# Side-chain changes at a minibinder interface with YecD

The target was YecD, a protein of the isochorismatase family, and the binder was a 64-residue minibinder. Binding was judged from the modelled interface alone, so every structure and outcome below was computed and none was measured.

Target sequence: MSRALILIDIQEGMDSPLWGARNNPDAEHNAARLLSRFRDAGAPLFHVYHLSTRATSPLHPDNGGTKIKAIVAPRDGEPVYSKQTNSAFIGTALESDLRKAGVTGVVIAGLSTPQCISTSVRMAANLGFDTWLAHDACAAFETHADNSWSDGAPKMTADDIHRAEVSMLHGEFCRADSTDAILEALT

Starting binder: LEGMTPEERRAYLGKQAHDQAVPLLERLKAEGDTAKQYRLRSLYKAFERGDQAAYEEIMRIVNQ

Modelled complex:
Amino acid sequence: MSRALILIDIQEGMDSPLWGARNNPDAEHNAARLLSRFRDAGAPLFHVYHLSTRATSPLHPDNGGTKIKAIVAPRDGEPVYSKQTNSAFIGTALESDLRKAGVTGVVIAGLSTPQCISTSVRMAANLGFDTWLAHDACAAFETHADNSWSDGAPKMTADDIHRAEVSMLHGEFCRADSTDAILEALT
Amino acid sequence: LEGMTPEERRAYLGKQAHDQAVPLLERLKAEGDTAKQYRLRSLYKAFERGDQAAYEEIMRIVNQ
């Protein structure tokens, strides 16, 4: 058994209006399709969620958004990790548990494309995992592009942010594919 | 507020800023006003870094 699923930050607080508009409205459904497949195959799978230390964040424990969404809720016996950074690997046992399970490749899905997904894909690749990204099981939010560094940077939609990030990840750090293509490749 | 550490006070004020901005953020999302949504998120980041003036500006915007 060589490939695991990693679901990242698919939490109720991701619906907060603080983040602005998002793309890929079916991202959670596609993540659930991946989760169902890995469960049915008895393949390794791992849940990661964010616990913000920022009291203003919808993902802070006191703000009611930390619960993993029901559509991808962990079952008893499925590993679950909390993180306080953008990397699923920092401050967690995820890397060591993947290696103990004999995992050499991963499928990554979740929220958000330019932040926790990008960081975790780049890190998984640098740690030597053969990394696949289910790009339509991920989403970006409009407020992820902070253009205040530049007087002339054009506004980016959530879809612009998502496509730019996936294009920068694909080939260098991962194989980016649709959920359908990934599910077909796993057969 | 009495007996709070600076960290506890920041957490308390941060939650107040979060809760009181929800109606405004919902209106801004419905109207498609991403500039003001972005400004509020930027002010939240400044507040979390310890910028007290950011809290005052958040509350000014929320109370418009």
């Amino acid at each position: 058994m060589s490939r695991a699923l990693i679901l990242i930050d698919i939490q109720e607080g991701m619906d907060s209006p603080l983040w602005g508009a998002r793309n890929n409205p079916d991202a959670e459904h596609n993540a659930a399709r991946l989760l169902s497949r890995f469960r049915d195959a008895g393949a390794p799978l791992f849940h990661v969620y964010h616990l913000s230390t920022r009291a203003t964040s919808p993902l802070h424990p006191d703000n009611g958004g930390t619960k993993i969404k029901a559509i991808v809720a962990p079952r008893d016996g499925e590993p679950v990790y909390s993180k306080q950074t953008n990397s699923a690997f920092i401050g967690t046992a995820l890397e060591s548990d993947l290696r103990k399970a004999g995992v050499t490749g991963v499928v990554i899905a979740g929220l958000s494309t330019p932040q926790c997904i990008s960081t975790s894909v780049r890190m998984a690749a640098n740690l030597g995992f053969d990394t696949w990204l289910a790009h339509d099981a991920c989403a970006a939010f409009e407020t992820h592009a902070d253009n205040s560094w530049s007087d002339g940077a054009p506004k980016m939609t959530a879809d612009d942010i998502h496509r730019a990030e996936v294009s920068m990840l694909h080939g260098e750090f991962c194989r980016a594919d649709s959920t359908d293509a990934i599910l077909e490749a796993l057969t | 507020l009495e007996g709070m550490t600076p960290e506890e006070r920041r957490a308390y004020l941060g939650k107040q800023a979060h809760d009181q901005a929800v109606p405004l953020l919902e209106r801004l999302k419905a109207e498609g006003d991403t500039a003001k949504q972005y400004r509020l998120r930027s002010l939240y980041k400044a507040f979390e870094r310890g910028d007290q003036a950011a809290y005052e500006e958040i509350m000014r915007i929320v109370n418009q």

The site comprised three stretches of YecD: S16 to G20, a segment from R54 to N63, and loop residues from E142 to K155. Each mutant was built from the best design available at that point, called the baseline, and compared with it. The starting binder, which could not be placed on the target with confidence, was the first baseline. All mutations refer to the binder.

## Helix 2 and the target's T143 loop

The first mutant combined R41K and K45I, and its predicted affinity was about level with the baseline. K41 rested against the target's L18, W19 and T143 and formed hydrogen bonds with T143, including its backbone, while I45 only grazed YecD's R54. Since the starting binder had no reliable pose, there were no earlier contacts to compare. The new ones brought no clear advantage, and neither mutation was kept.

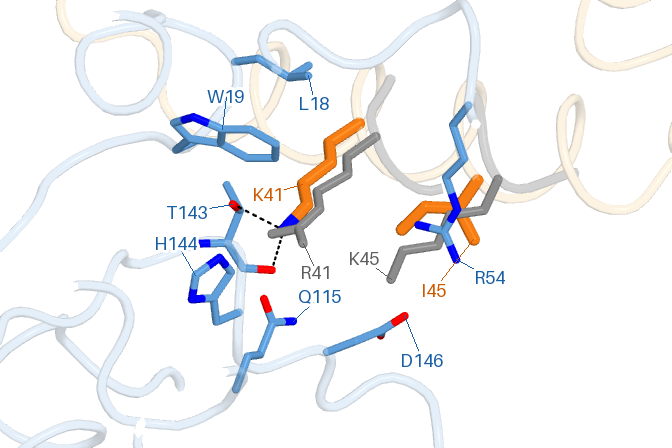
R41K and K45I near the target's L18, W19, R54, T143 and D146, with old side chains in gray, new ones in orange and target residues in blue. Throughout, dashed lines are the polar contacts of just the one model drawn; only those that persist from model to model count as bonds in the text.

## Along helix 1

The H18S mutant was assessed next, and its computed binding was weaker than that of the baseline. Neither design had a dependable pose, so contacts could not account for the difference. Serine is much smaller than histidine and less favorable in a helix, and either property may have mattered. H18 was retained.

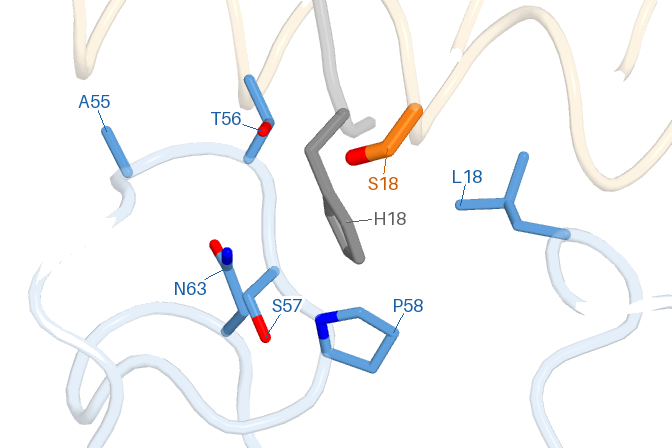
H18S with the target's L18, A55 to P58 and N63.

The effect of R10M was to improve predicted binding. The binder could now be placed on YecD, yet M10 made no consistent contact with it. Replacing a charged side chain with an uncharged one that suits a helix may have acted through the binder's own structure, although the contacts did not establish this. The mutant became the baseline.

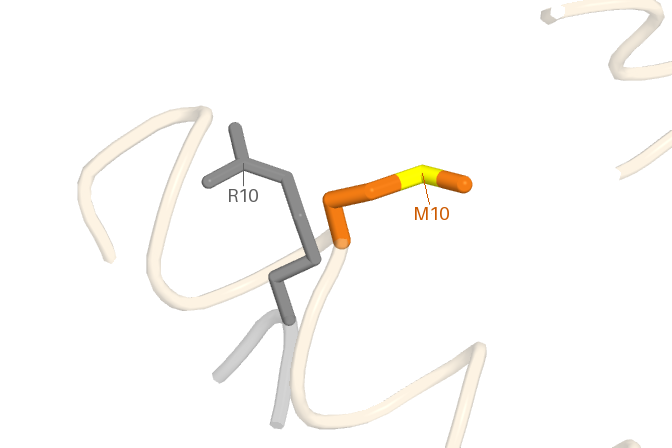
R10M, with no target residue near enough to be drawn.

When E26K was introduced, the expected affinity fell. The glutamate had lain against the target's P17, and the lysine did the same. With that contact unchanged, the reversal of charge was a possible cause, but no particular interaction explained the decline. E26 stayed.

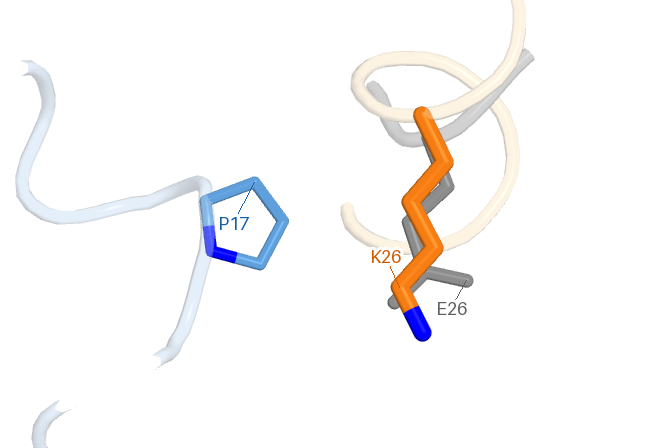
E26K beside the target's P17.

The binder carrying K15Y fell far short of the baseline in predicted binding. K15 had formed hydrogen bonds with the backbone of YecD's D62 and with N63, whereas the mutant had no trustworthy pose. Lysine presents a charged donor at the end of a flexible chain, and a rigid aromatic ring probably could not reach the same acceptors. The mutation was discarded.

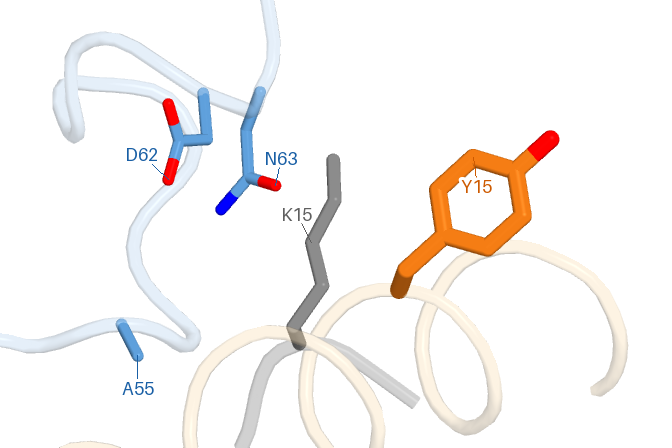
K15Y with the target's A55, D62 and N63.

## Around the target's L18, T56 and D146

For Y44F with R49L, both in helix 2, predicted affinity was sharply down. Y44 had packed against the target's L18 and T56 and hydrogen-bonded to the T56 backbone, while R49 had formed a salt bridge with YecD's D146. The mutant could not be positioned reliably. Phenylalanine keeps the ring but lacks the hydroxyl, and leucine cannot pair with a carboxylate. Either loss could have been responsible, and both original residues remained.

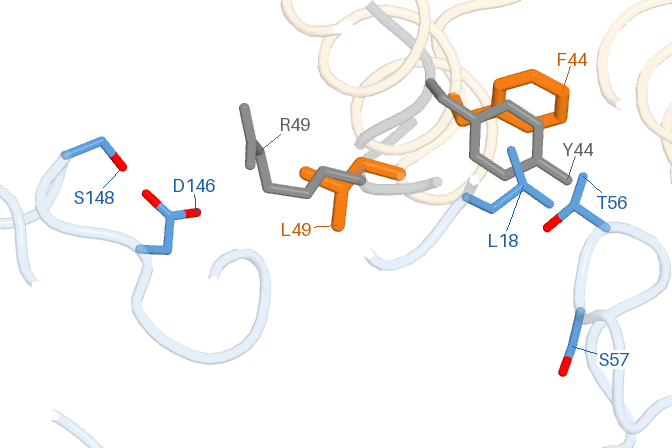
Y44F and R49L with the target's L18, T56, S57, D146 and S148.

The next mutant contained L25R, Y44W and E48R, and its modelled binding was far weaker than that of the baseline. L25 in helix 1 had covered the target's P17 and L18. In helix 2, Y44 had bridged YecD's L18 and T56, and E48 had packed against T56 and hydrogen-bonded to it. No convincing pose emerged after the changes. They put a charge at a nonpolar contact, enlarged a ring while removing its hydroxyl, and replaced an acceptor with a positive group near the target's R54. Each was a plausible liability, but their effects could not be separated, and none was adopted.

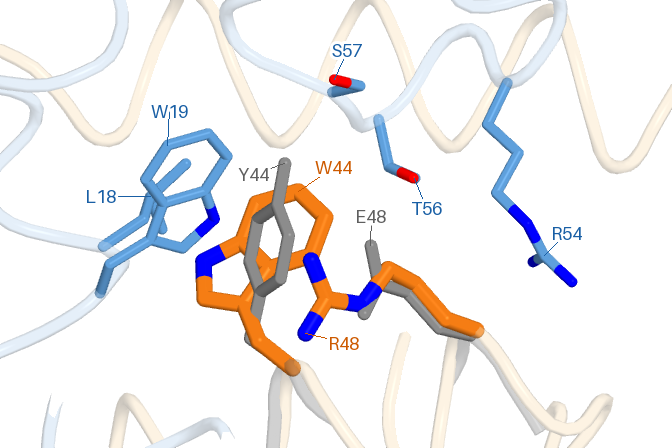
E48R and Y44W, with the mutant laid onto the earlier design's pose, near the target's L18, W19, R54, T56 and S57.

Pairing E26D with R49L greatly reduced predicted binding. E26 had contacted the target's P17 and R49 had paired with D146, but the mutant lacked a credible placement. R49L had now appeared in two heavily penalized mutants, which suggested that the salt bridge mattered. It was not tested alone, however, and the shorter aspartate, a poorer helix former than glutamate, may have contributed. The baseline was unchanged.

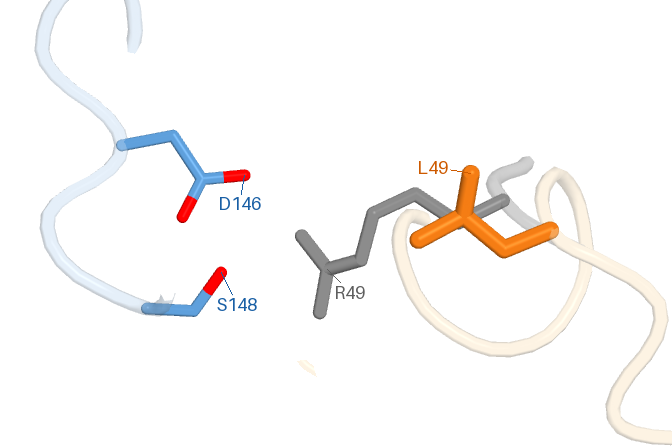
R49L, with the mutant laid onto the earlier design's pose, near the target's D146 and S148.

When L25F was introduced alone, computed affinity dropped steeply. The leucine had fitted against YecD's P17 and L18, and with phenylalanine the binding mode became uncertain. Both side chains are hydrophobic, so the position appeared to depend on size and shape as well. A broad, flat ring may not have fitted where the branched aliphatic chain did. L25 was kept.

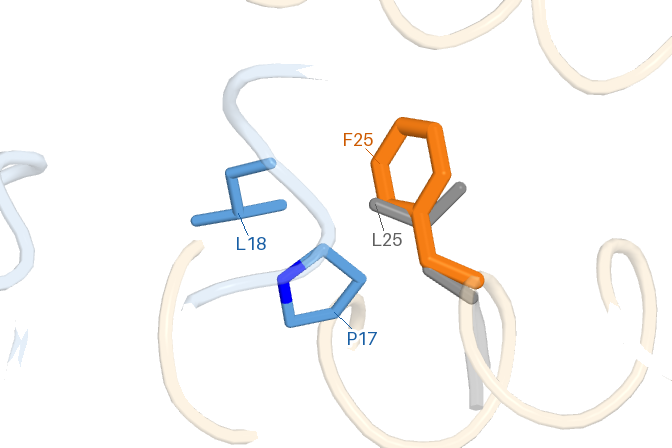
L25F beside the target's P17 and L18.

## The margins of the interface and their neighbors

The binder carrying A11E and K29Q, both in helix 1, far outperformed the baseline in predicted binding. A11 had brushed the target's A55, and E11 lightly touched both A55 and H60. K29 had made no lasting contact, whereas Q29 just reached YecD's P17. Elsewhere, the binder's R49 gained a hydrogen bond to the target's S148. These modest changes did not fully explain so large a gain. Both mutations made the binder more negative, and a small adjustment of the whole interface was possible, but neither could be credited individually. Both entered the baseline.

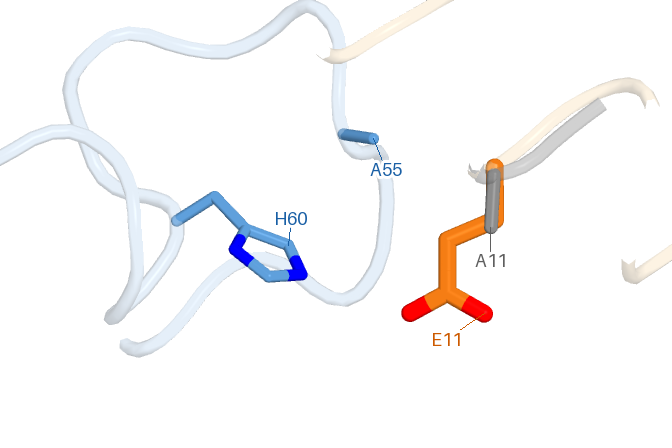
A11E with the target's A55 and H60.

With G14Q and V22I, also in helix 1, predicted affinity was down. G14 had scarcely met the target's A55 and T56, while Q14 packed against both and hydrogen-bonded to the A55 backbone. I22 contacted YecD's P17 and L18 just as V22 had. Additional contact therefore did not guarantee a better design. The extra bulk at either position may have disturbed the seating of the helix, and the pair was rejected.

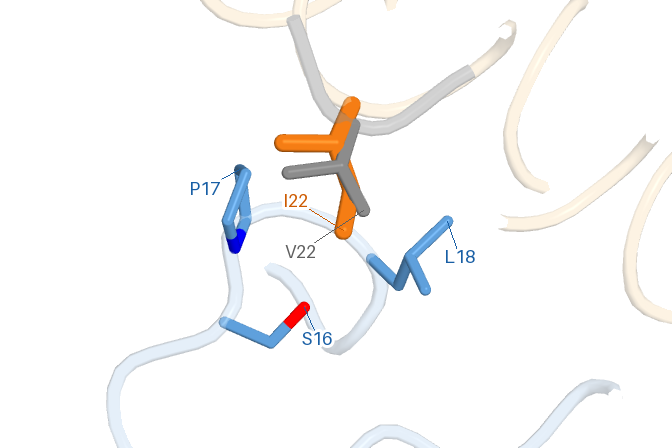
V22I with the target's S16, P17 and L18.

A mutant combining E11K, K15A and R41N was predicted to bind far more weakly than the baseline. E11 had lain at the edge of the target's A55 and H60, and K15 had hydrogen-bonded to D62 and N63. R41, in helix 2, had packed against YecD's L18 and G20 and donated a hydrogen bond to the P17 backbone. The mutant could not be modelled in a reliable position. Alanine has no side-chain donor, and asparagine has much less reach than arginine. The result agreed with K15Y in suggesting a need for lysine at position 15, although the shorter residue at 41 and the charge reversal at 11 could also have contributed. None was carried forward.

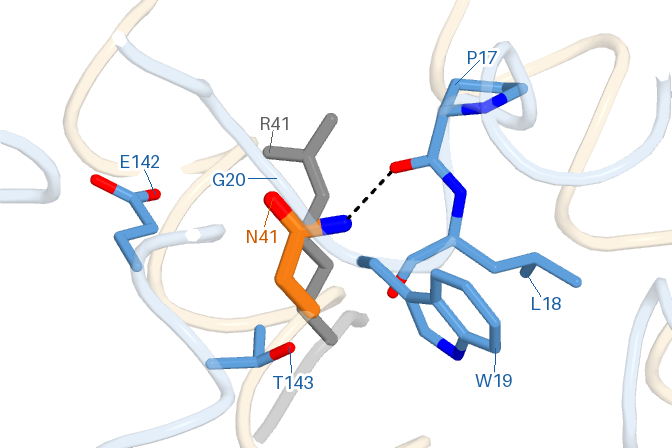
R41N with the target's P17 to G20, E142 and T143.

Together, A21V, Y38D and K45M strengthened predicted binding. In helix 1, V21 touched the target's L18 as lightly as A21 had. In helix 2, K45 had packed against YecD's D146 without a salt bridge, and M45 preserved that contact while extending to T143. Y38 had made no stable contact, and D38 lay close to the target's E142, a normally unfavorable pairing of like charges. Broader packing by the flexible methionine was a plausible source of the gain, but no mutant isolated it, and D38 may merely have been tolerated. All three were carried into the baseline.

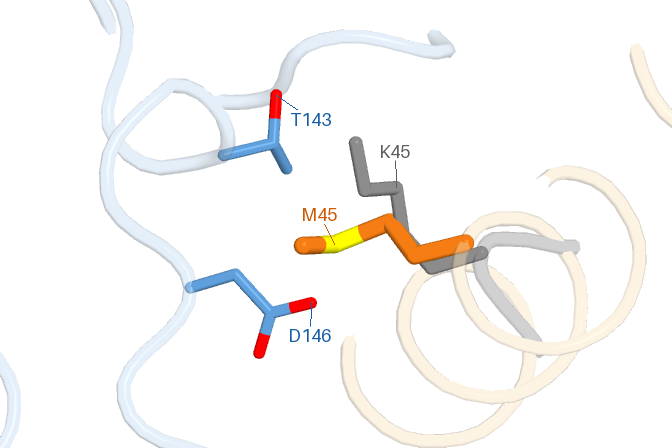
K45M with the target's T143 and D146.

## The arginines of helix 2 and the surrounding contacts

When R41L and R49N were introduced, the expected affinity declined. L41 preserved the packing of R41 against the target's L18 and T143, but lost the contact with G20 and the hydrogen bond to the P17 backbone. N49 gave up the salt bridge with YecD's D146 and only skimmed R54. The binder's E48 gained a backbone hydrogen bond to R54, which evidently did not compensate. The long, charged arginines appeared to supply polar interactions that the shorter replacements could not, and both were retained.

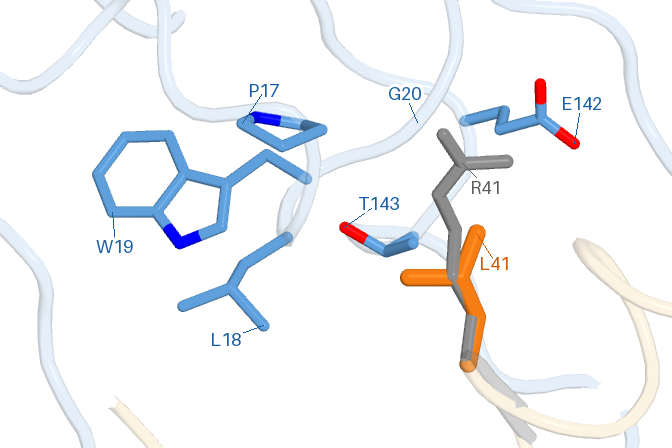
R41L with the target's P17 to G20, E142 and T143.

The binder carrying V22A and R49F performed far below the baseline in modelled binding. V22 had packed against the target's P17 and L18, whereas A22 reached only L18. F49 made no steady contact in place of the D146 salt bridge, and the binder's R41 also lost its packing against L18. Thinner coverage of the hydrophobic patch and the missing ion pair probably both counted, though their shares were unknown. The mutations were not kept.

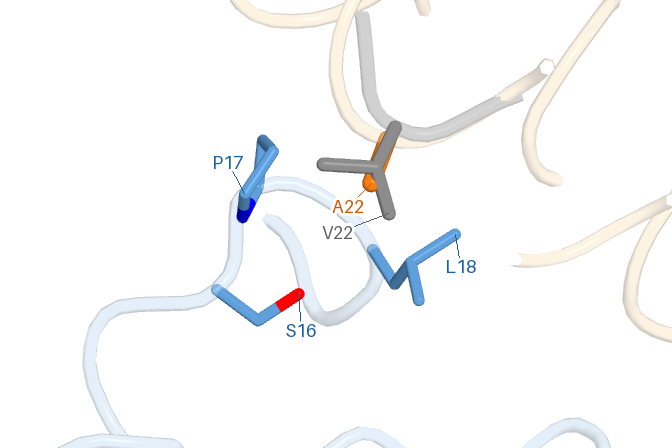
V22A with the target's S16, P17 and L18.

## The assembled interface

The best design overall carried R10M, A11E, A21V, K29Q, Y38D and K45M. It was predicted to bind far better than the starting binder, and its interface was modelled with confidence.

Final binder: LEGMTPEERMEYLGKQAHDQVVPLLERLQAEGDTAKQDRLRSLYMAFERGDQAAYEEIMRIVNQ

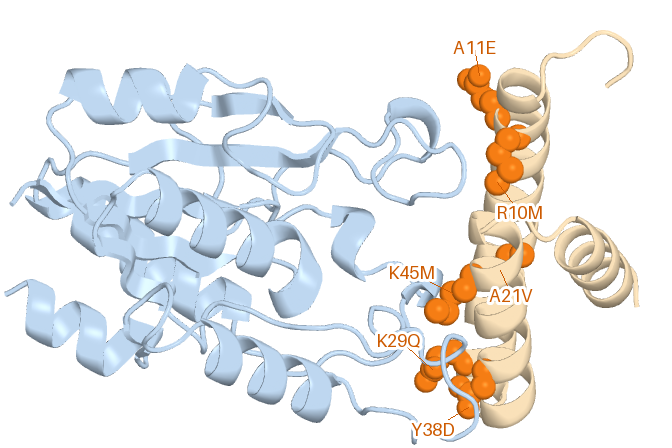
The final complex, with the target in pale blue, the binder in pale orange and side chains that differ from the start as orange spheres.

## What YecD favored in a binder

The predictions favored aliphatic side chains of moderate size over the target's P17 and L18, supplied by the binder's V22 and L25. At the target's D62 and N63 they favored a flexible donor, K15, with H18 packed against N63. Along helix 2, R41 reached the P17 backbone and lay across L18, G20 and T143. Y44 offered both a ring and a hydrogen bond at the target's L18 and T56, while F47 added packing against T56. The acidic E48 engaged T56 and formed a salt bridge with R54, M45 covered T143 and D146, and the basic R49 paired with D146.

The clearest changes to avoid, each tested alone, were an aromatic ring at binder position 15 or 25, serine at 18 and lysine at 26. Every mutant that replaced R49 also had weaker predicted binding, as did those altering G14, V22, Y44 or E48 or placing a short side chain at 41, though always alongside other mutations. Overall, the predictions favored preserving these hydrophobic and polar contacts while varying the margins, where the accepted mutations tended to lower the binder's net charge.